The starting design is a 113-residue nanobody directed at a dinitrogenase iron-molybdenum cofactor biosynthesis domain-containing protein from Ignavibacteriota.

Target sequence: MKIAICSLSECKYSIIANSISETKYILIYDFIENKVIEKITNNFLNSPSSEIFCAQLLISKGISAVVCQNFEDNAKKLFDAANIQVIEDIQNMMV

Starting design: QVQLQESGGGLVQPGGSLRLSCAASGTDRPILYMGWYRQAPGKERELVASILPVFNINYAESVEGRFTISRDNVKNTLYLQMNSLKPEDTAMYYCRDLIGGSWGQGTQVTVSS

Every structure and binding outcome here is computed, and nothing was measured. Numbering runs sequentially along each chain and follows no antibody scheme.

The binder sits on a largely hydrophobic surface of strands and loops. In CDR1, P30 rests on target M1 and F31, and L32 on target I3, F31 and I87. Binder Y33 lies against target V67, I87 and I90 and hydrogen-bonds to D89. CDR2 reaches target I5, Y13, Y29 and M94, while I99 in CDR3 meets target I87 and I90.

## Design 1

L32D+Y33F+F55Y+L98V is predicted to bind worse than the start, which remains the running best. No reliable pose emerges, so only the old contacts offer clues. L32D would put a charge against hydrophobic target I3, F31 and I87, and Y33F removes a hydroxyl that can hydrogen-bond to target D89. Either could be costly.

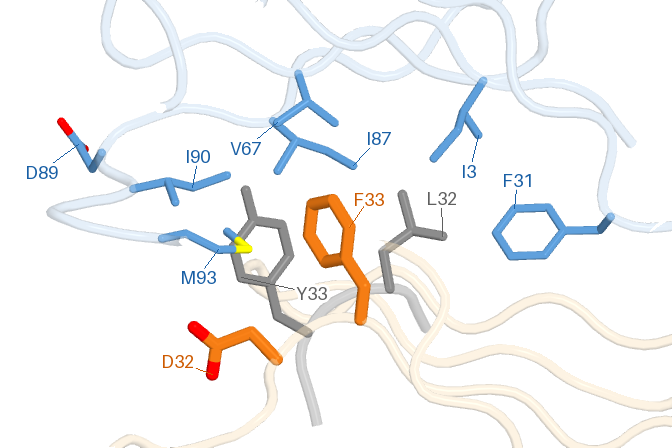
Y33F and L32D near target I3, F31, I87 and D89, with old side chains gray, new ones orange and target residues blue. The close-ups each come from a single predicted structure, whose polar contacts are dashed; the text goes by what most predictions agree on, which may be fewer bonds.

## Design 2

P30L+P53W+F55Y underperforms the start in silico. Its placement is uncertain. Binder P53 only grazes target I5, but tryptophan may be too large for the space there, and P30L may disturb the fit against target M1 and F31.

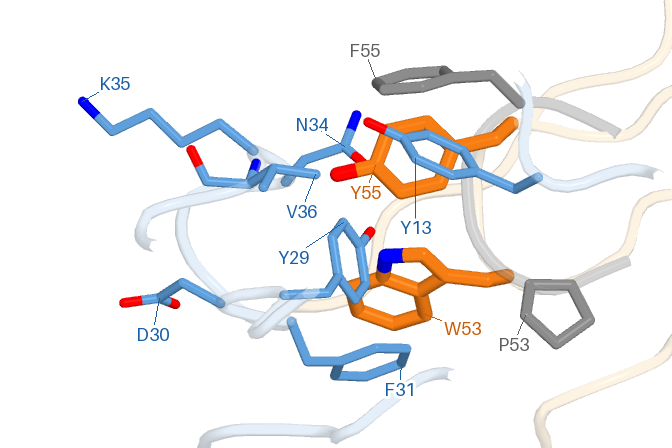
F55Y and P53W, laid onto the earlier pose, near target Y13, Y29, F31 and N34.

## Design 3

L32Y+I99A is predicted to be beneficial and becomes the running best. Binder Y32 keeps the leucine's contacts with target I3, F31 and I87 and adds A65, suggesting that the ring covers this hydrophobic patch more fully. The smaller A99 retains target I87 but gives up I90. The pose shifts, and binder Y33 now hydrogen-bonds to the backbone of target Q91. Neither replacement can be credited alone.

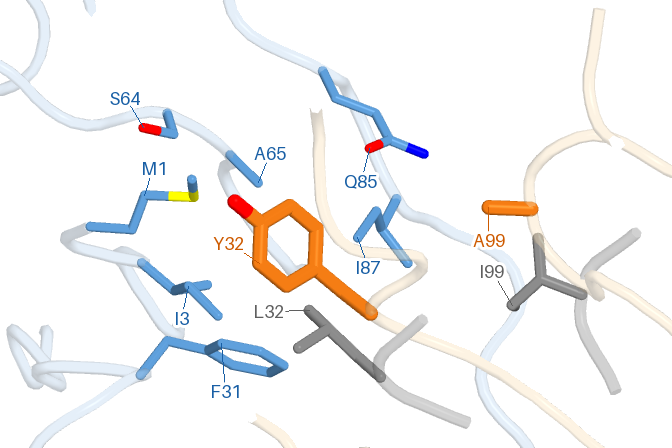
L32Y and I99A beside target I3, F31, A65 and I87.

## Design 4

With Y33K+F55V, predicted binding is greatly reduced. In the running best, binder F55 lies among target I5, K12, L27, Y29 and V36, and binder Y33 covers target I87 and I90. Valine offers less surface, and lysine brings charge to a nonpolar patch, but there is no dependable pose to show which matters.

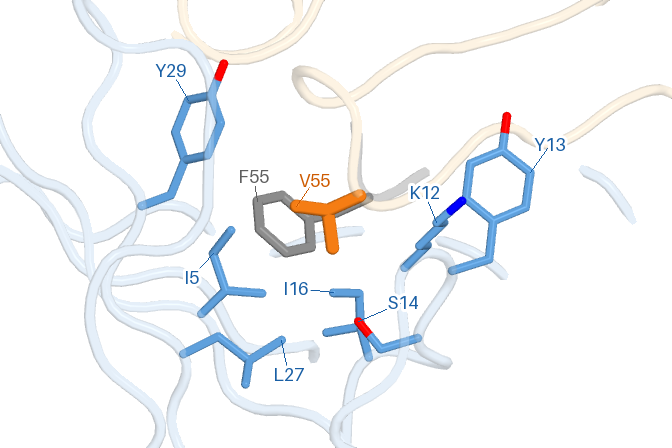
F55V among target I5, K12, L27 and Y29.

## Design 5

I31V+P53L+V54S+F55I comes out ahead in the prediction, and all four replacements are carried forward. Where binder P53 meets only target F31, leucine reaches I3, I5, Y29 and F31, plausibly filling a hydrophobic hollow.

Its neighbors give ground. Binder S54 loses the valine's packing and its backbone hydrogen bond with target Y13, and binder I55 keeps only target Y29. Binder position 31 makes no lasting contact either way. P53L is the likeliest contributor, though it is not tested alone.

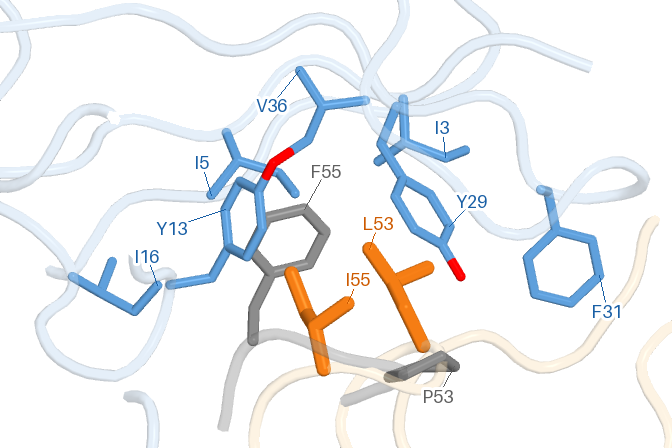
F55I and P53L beside target I3, I5, Y29 and F31.

## Design 6

R29H+Y33L+S54Q is predicted to be strongly deleterious. Binder L33 moves to target M93, giving up the tyrosine's hold on target I87, I90 and the Q91 backbone. In the shifted pose, binder L52 also leaves target V67 and I90. A new hydrogen bond from binder Q54 to target N34 apparently cannot compensate.

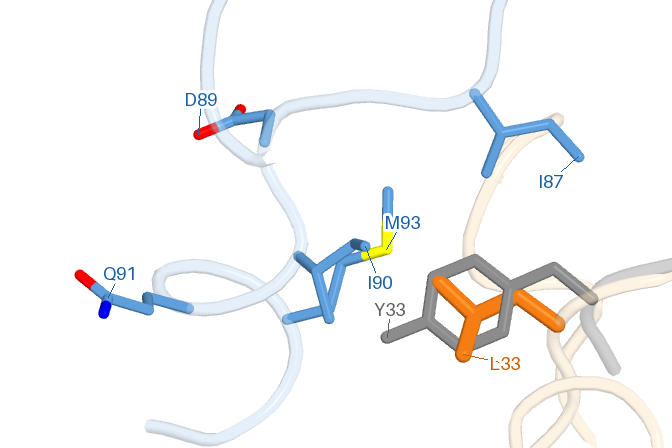
Y33L near target I87, I90, Q91 and M93.

## Design 7

Y33Q+I55R+N58K falls far behind the running best in the prediction. Binder Q33 only brushes target I87 and I90, and binder K58 loses the asparagine's hydrogen bonds to the backbone of target Q91 and M93. Binder R55 gains a bond to the backbone of target N34, but the losses along the target's C-terminal stretch probably outweigh it.

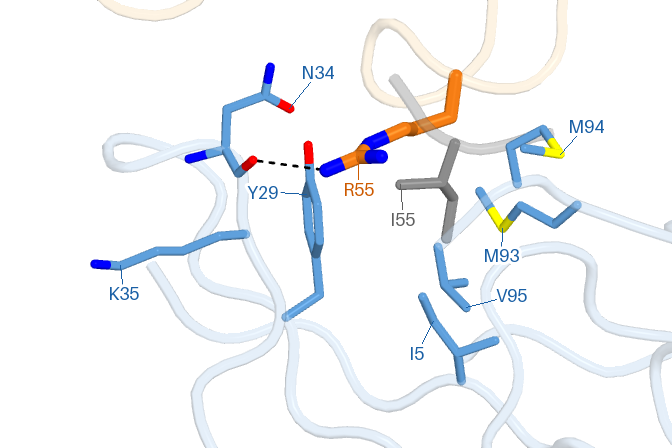
I55R near target Y29 and N34.

## Design 8

Y33M+L52S+I57L+L98P is predicted to bind much worse. It cannot be placed with confidence. Binder Y33 and L52 together cover target V67, I87 and I90, which a flexible methionine and a small polar serine may do poorly. Binder positions 57 and 98 have no stable contacts to lose, although proline could distort CDR3.

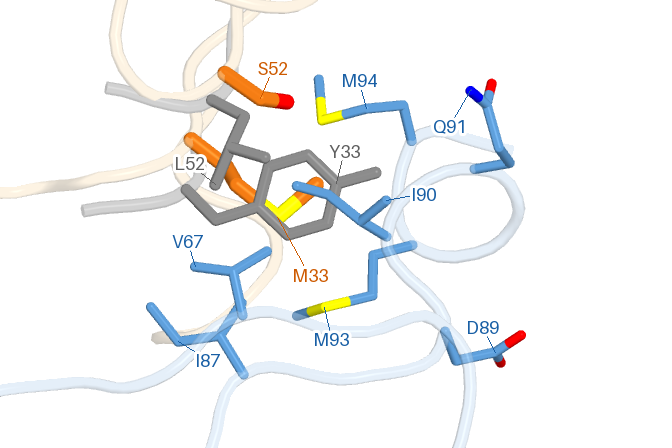
Y33M and L52S beside target V67, I87 and I90.

## Design 9

For Y32G+Y33R+Y59H, predicted binding is sharply reduced. The binder adopts a different pose, in which none of the new residues holds steadily to the target. Removing both CDR1 rings, which span the target from M1 and F31 to I87 and I90, probably takes away the main anchor.

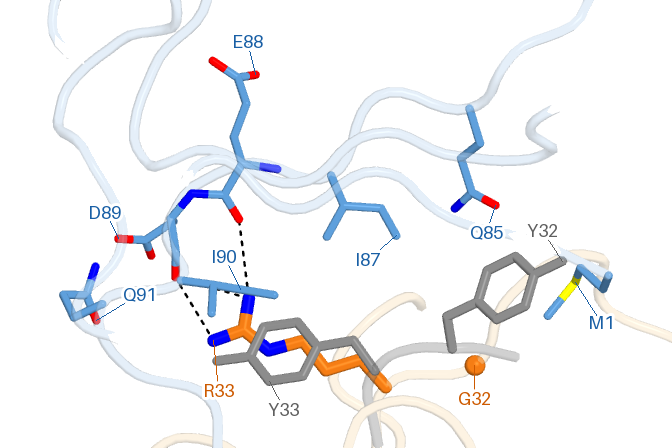
Y32G and Y33R near target M1, I87, I90 and Q91.

## Design 10

R29N+Y32L+S54F+N58L underperforms the running best in silico. Restoring leucine at binder position 32 keeps most of the patch but loses target A65, consistent with a preference for the larger ring. Binder N29 lets go of target Q85, and binder L58 lies along target Q91 to M93 without the asparagine's hydrogen bonds. Binder F54 gains contact with target N34, seemingly too little to offset these losses.

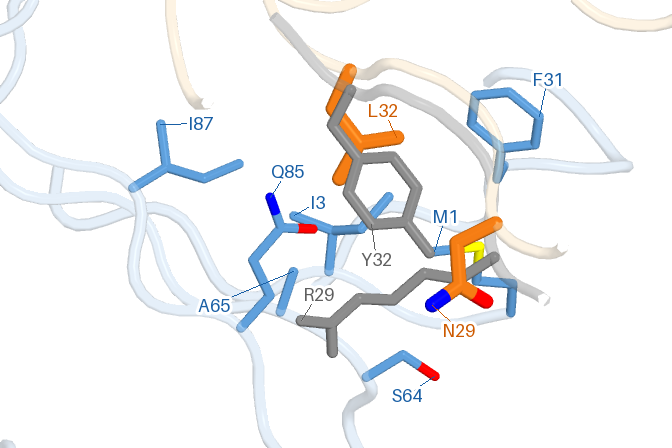
Y32L and R29N near target F31, A65, Q85 and I87.

## Design 11

Y32M+Y33L is predicted to be deleterious. Binder M32 retains target I3, A65 and I87 but loses M1 and F31, while binder L33 slides from target I87 and I90 to M93 and M94. Both new side chains are nonpolar, so hydrophobicity alone seems insufficient here. Ring shape and hydrogen bonding may also count.

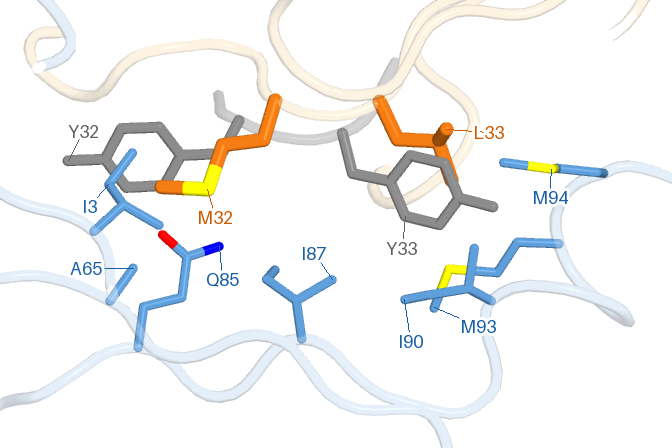
Y32M and Y33L among target I3, A65, I87, M93 and M94.

## Design 12

L53F+S54R+Y59T comes out far behind in the prediction. No trustworthy pose is available to explain why. Binder L53 fits among target I3, I5, Y29 and F31, where a rigid phenylalanine may be too bulky, and a long, charged arginine next door could add to the difficulty.

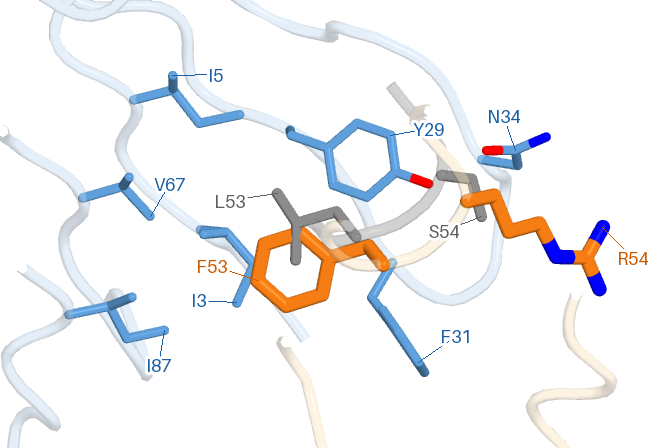
L53F and S54R near target I3, I5, Y29, F31 and N34.

## Design 13

R29K+P30Y+L53H+N58I is predicted to bind far worse. Binder H53 keeps only target F31, as might be expected of a polar ring in a hydrophobic hollow, and binder I58 loses the bonds to the target backbone. The pose shifts, giving binder Y30 and Y32 backbone hydrogen bonds to target Q85 but pulling binder L52 off target V67 and I90. New polar contacts appear to be a poor trade for that packing.

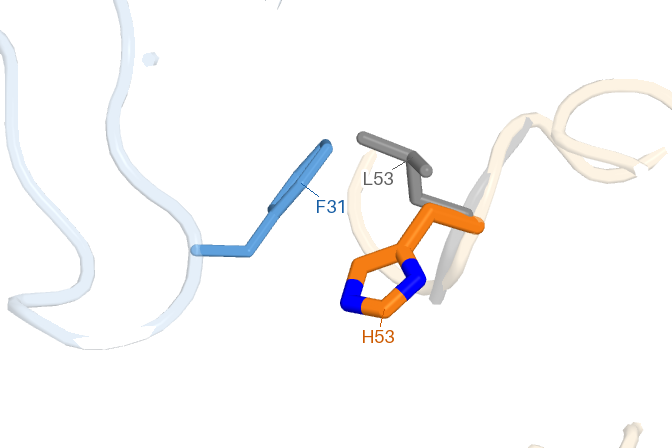
L53H beside target F31, with the old binder laid onto the new pose.

## Design 14

Y33K+I57W underperforms by a wide margin in silico. Binder K33 forms a salt bridge with target D89, and binder W57 finds target Y13. Both look attractive, yet the tyrosine's contacts with target I87, I90 and the Q91 backbone are gone. An ion pair must pay for shedding water and may be worth less than a well-seated ring.

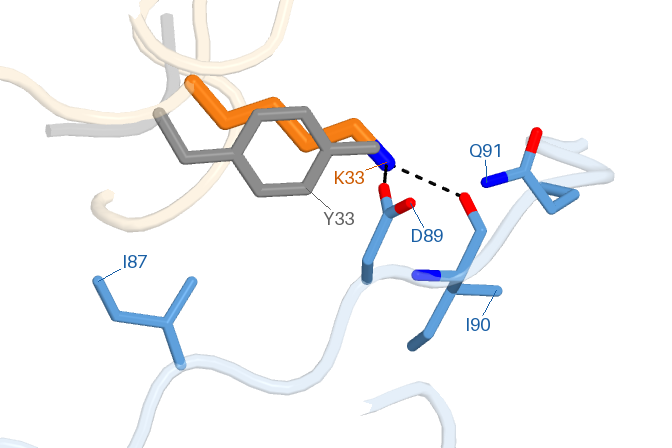
Y33K beside target I87, D89, I90 and Q91.

## Design 15

With Y33F+L52F+N56H, predicted binding is greatly reduced. Binder F33, lacking the hydroxyl, loses the bond to target Q91 and moves to M93 and M94. Binder F52 extends to target I87, perhaps competing for the tyrosine's former space, and binder H56 loses a hydrogen bond to the backbone of target S14. Even conservative-looking replacements can together shift a pose.

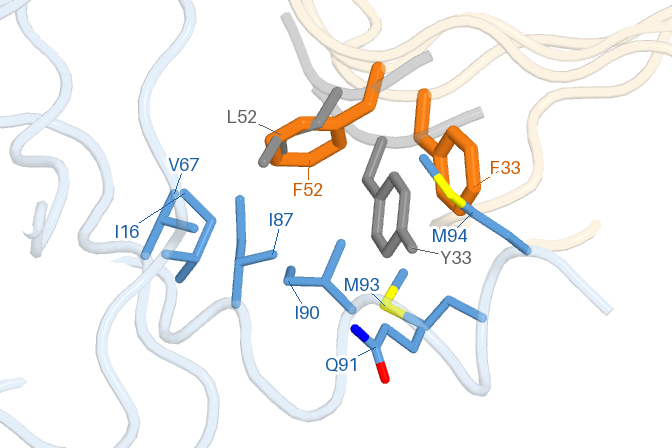
L52F and Y33F among target V67, I87, I90, M93 and M94.

## Design 16

R29K+Y33R+I55V comes out behind in the prediction. Binder R33 makes a salt bridge with target D89 but leaves I87 and I90. As the pose shifts, binder Y32 loses target M1 and F31, binder K29 loses target Q85, and binder V55 trades target Y29 for I5. Pairing with the aspartate from position 33 again seems to cost hydrophobic packing.

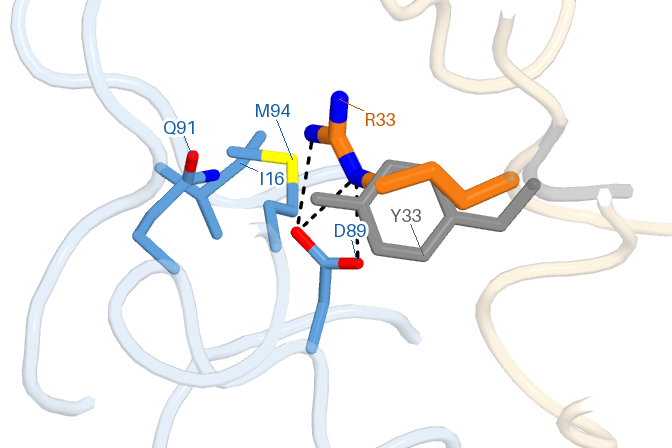
Y33R near target D89 and M94, with the old binder laid onto the new pose.

## Design 17

M34P+N56K+Y59R outperforms the running best in silico and takes its place. Binder K56 exchanges a hydrogen bond to the backbone of target S14 for a salt bridge with target D89. Binder Y33 stays on target I87 and I90, its hydrogen bond moving from the Q91 backbone to that of I90.

The gain may come from reaching the aspartate while keeping the ring. Binder P34 has no lasting contact and R59 only grazes target M93, so the contacts say little about their share.

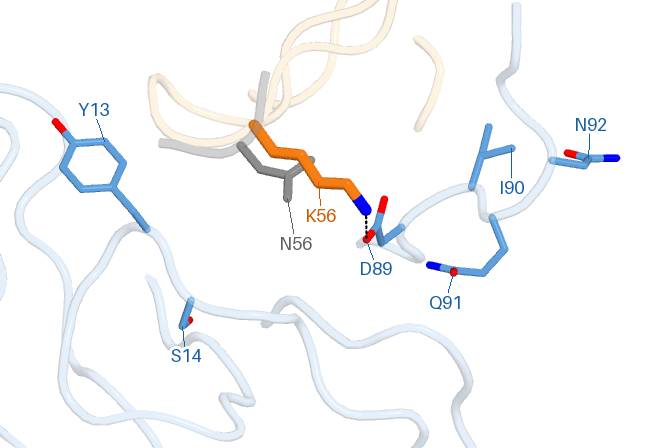
N56K near target S14 and D89.

## Design 18

Y33K+S50A+L52Y+N58D is predicted to be strongly deleterious. Binder K33 pairs with target D89 but loses I87 and I90, the bulkier binder Y52 leaves target V67, and binder D58 loses target M93. Binder A50, like the serine, makes no stable contact. The disruption appears to spread, since binder Y32 also slips off target F31 and A65.

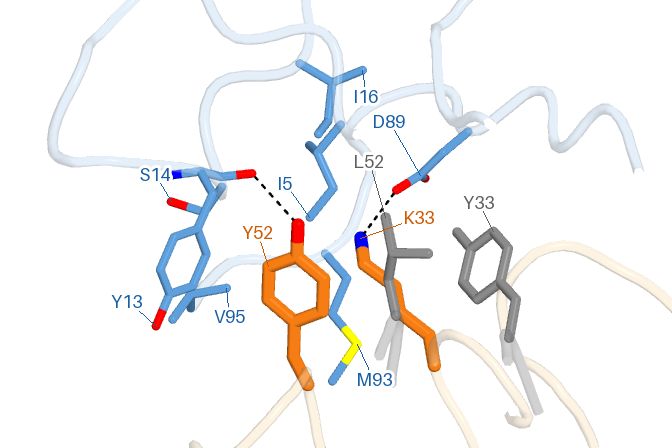
Y33K and L52Y near target I5, I16, D89 and M93.

## Design 19

R29L+P30F+Y33V+A99S is predicted to bind much worse than the running best. Its pose is unresolved. Valine has neither the tyrosine's reach nor its hydroxyl, and serine puts a polar group beside target I87. The other replacements may disturb contacts with target Q85, M1 and F31.

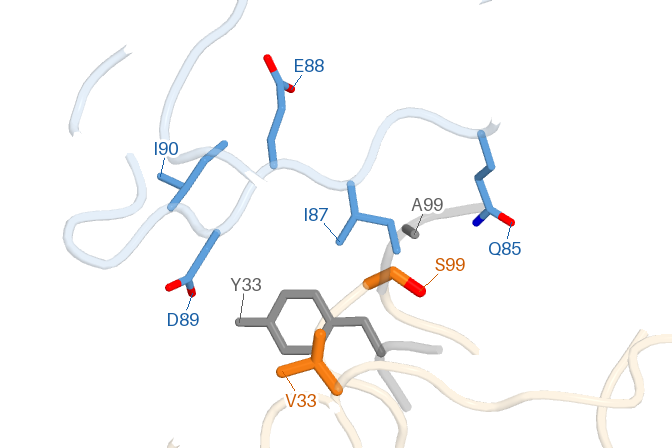
Y33V and A99S near target I87, D89 and I90.

## The resulting binder

Design 17 is the best overall, with a confidently modelled interface and far better predicted binding than the start. It accumulates L32Y+I99A, I31V+P53L+V54S+F55I and M34P+N56K+Y59R.

Final sequence: QVQLQESGGGLVQPGGSLRLSCAASGTDRPVYYPGWYRQAPGKERELVASILLSIKINRAESVEGRFTISRDNVKNTLYLQMNSLKPEDTAMYYCRDLAGGSWGQGTQVTVSS

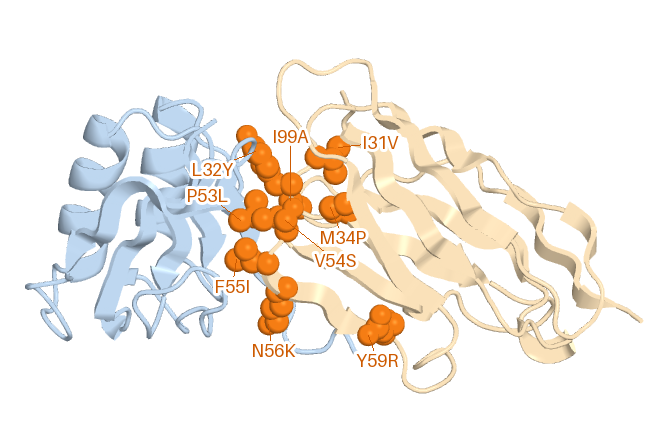
The final complex, with the target pale blue, the binder pale orange and side chains that differ from the start as orange spheres.

The predictions favor a binder that covers the target's hydrophobic strands with well-fitted side chains. CDR1 supplies a tyrosine at 32 for target I3, F31, A65 and I87, and another at 33 for target I87, I90 and the nearby backbone. CDR2 supplies a leucine at 52 for target V67, and another at 53 for target I3, I5, Y29 and F31. Around this core, the predictions favor a binder lysine at 56 to pair with target D89 and an asparagine at 58 beside target M93. Smaller side chains are tolerated at binder positions 54, 55 and 99.

The clearest thing to avoid is replacing binder Y33: every design that does so is predicted to bind worse, even when it gains a salt bridge. Designs that shrink binder position 32, put rings at 52 or 53, or replace N58 are also disfavored. Because the replacements always come in groups, these preferences are inferences, but together they favor adding polar contacts only where the hydrophobic core stays seated.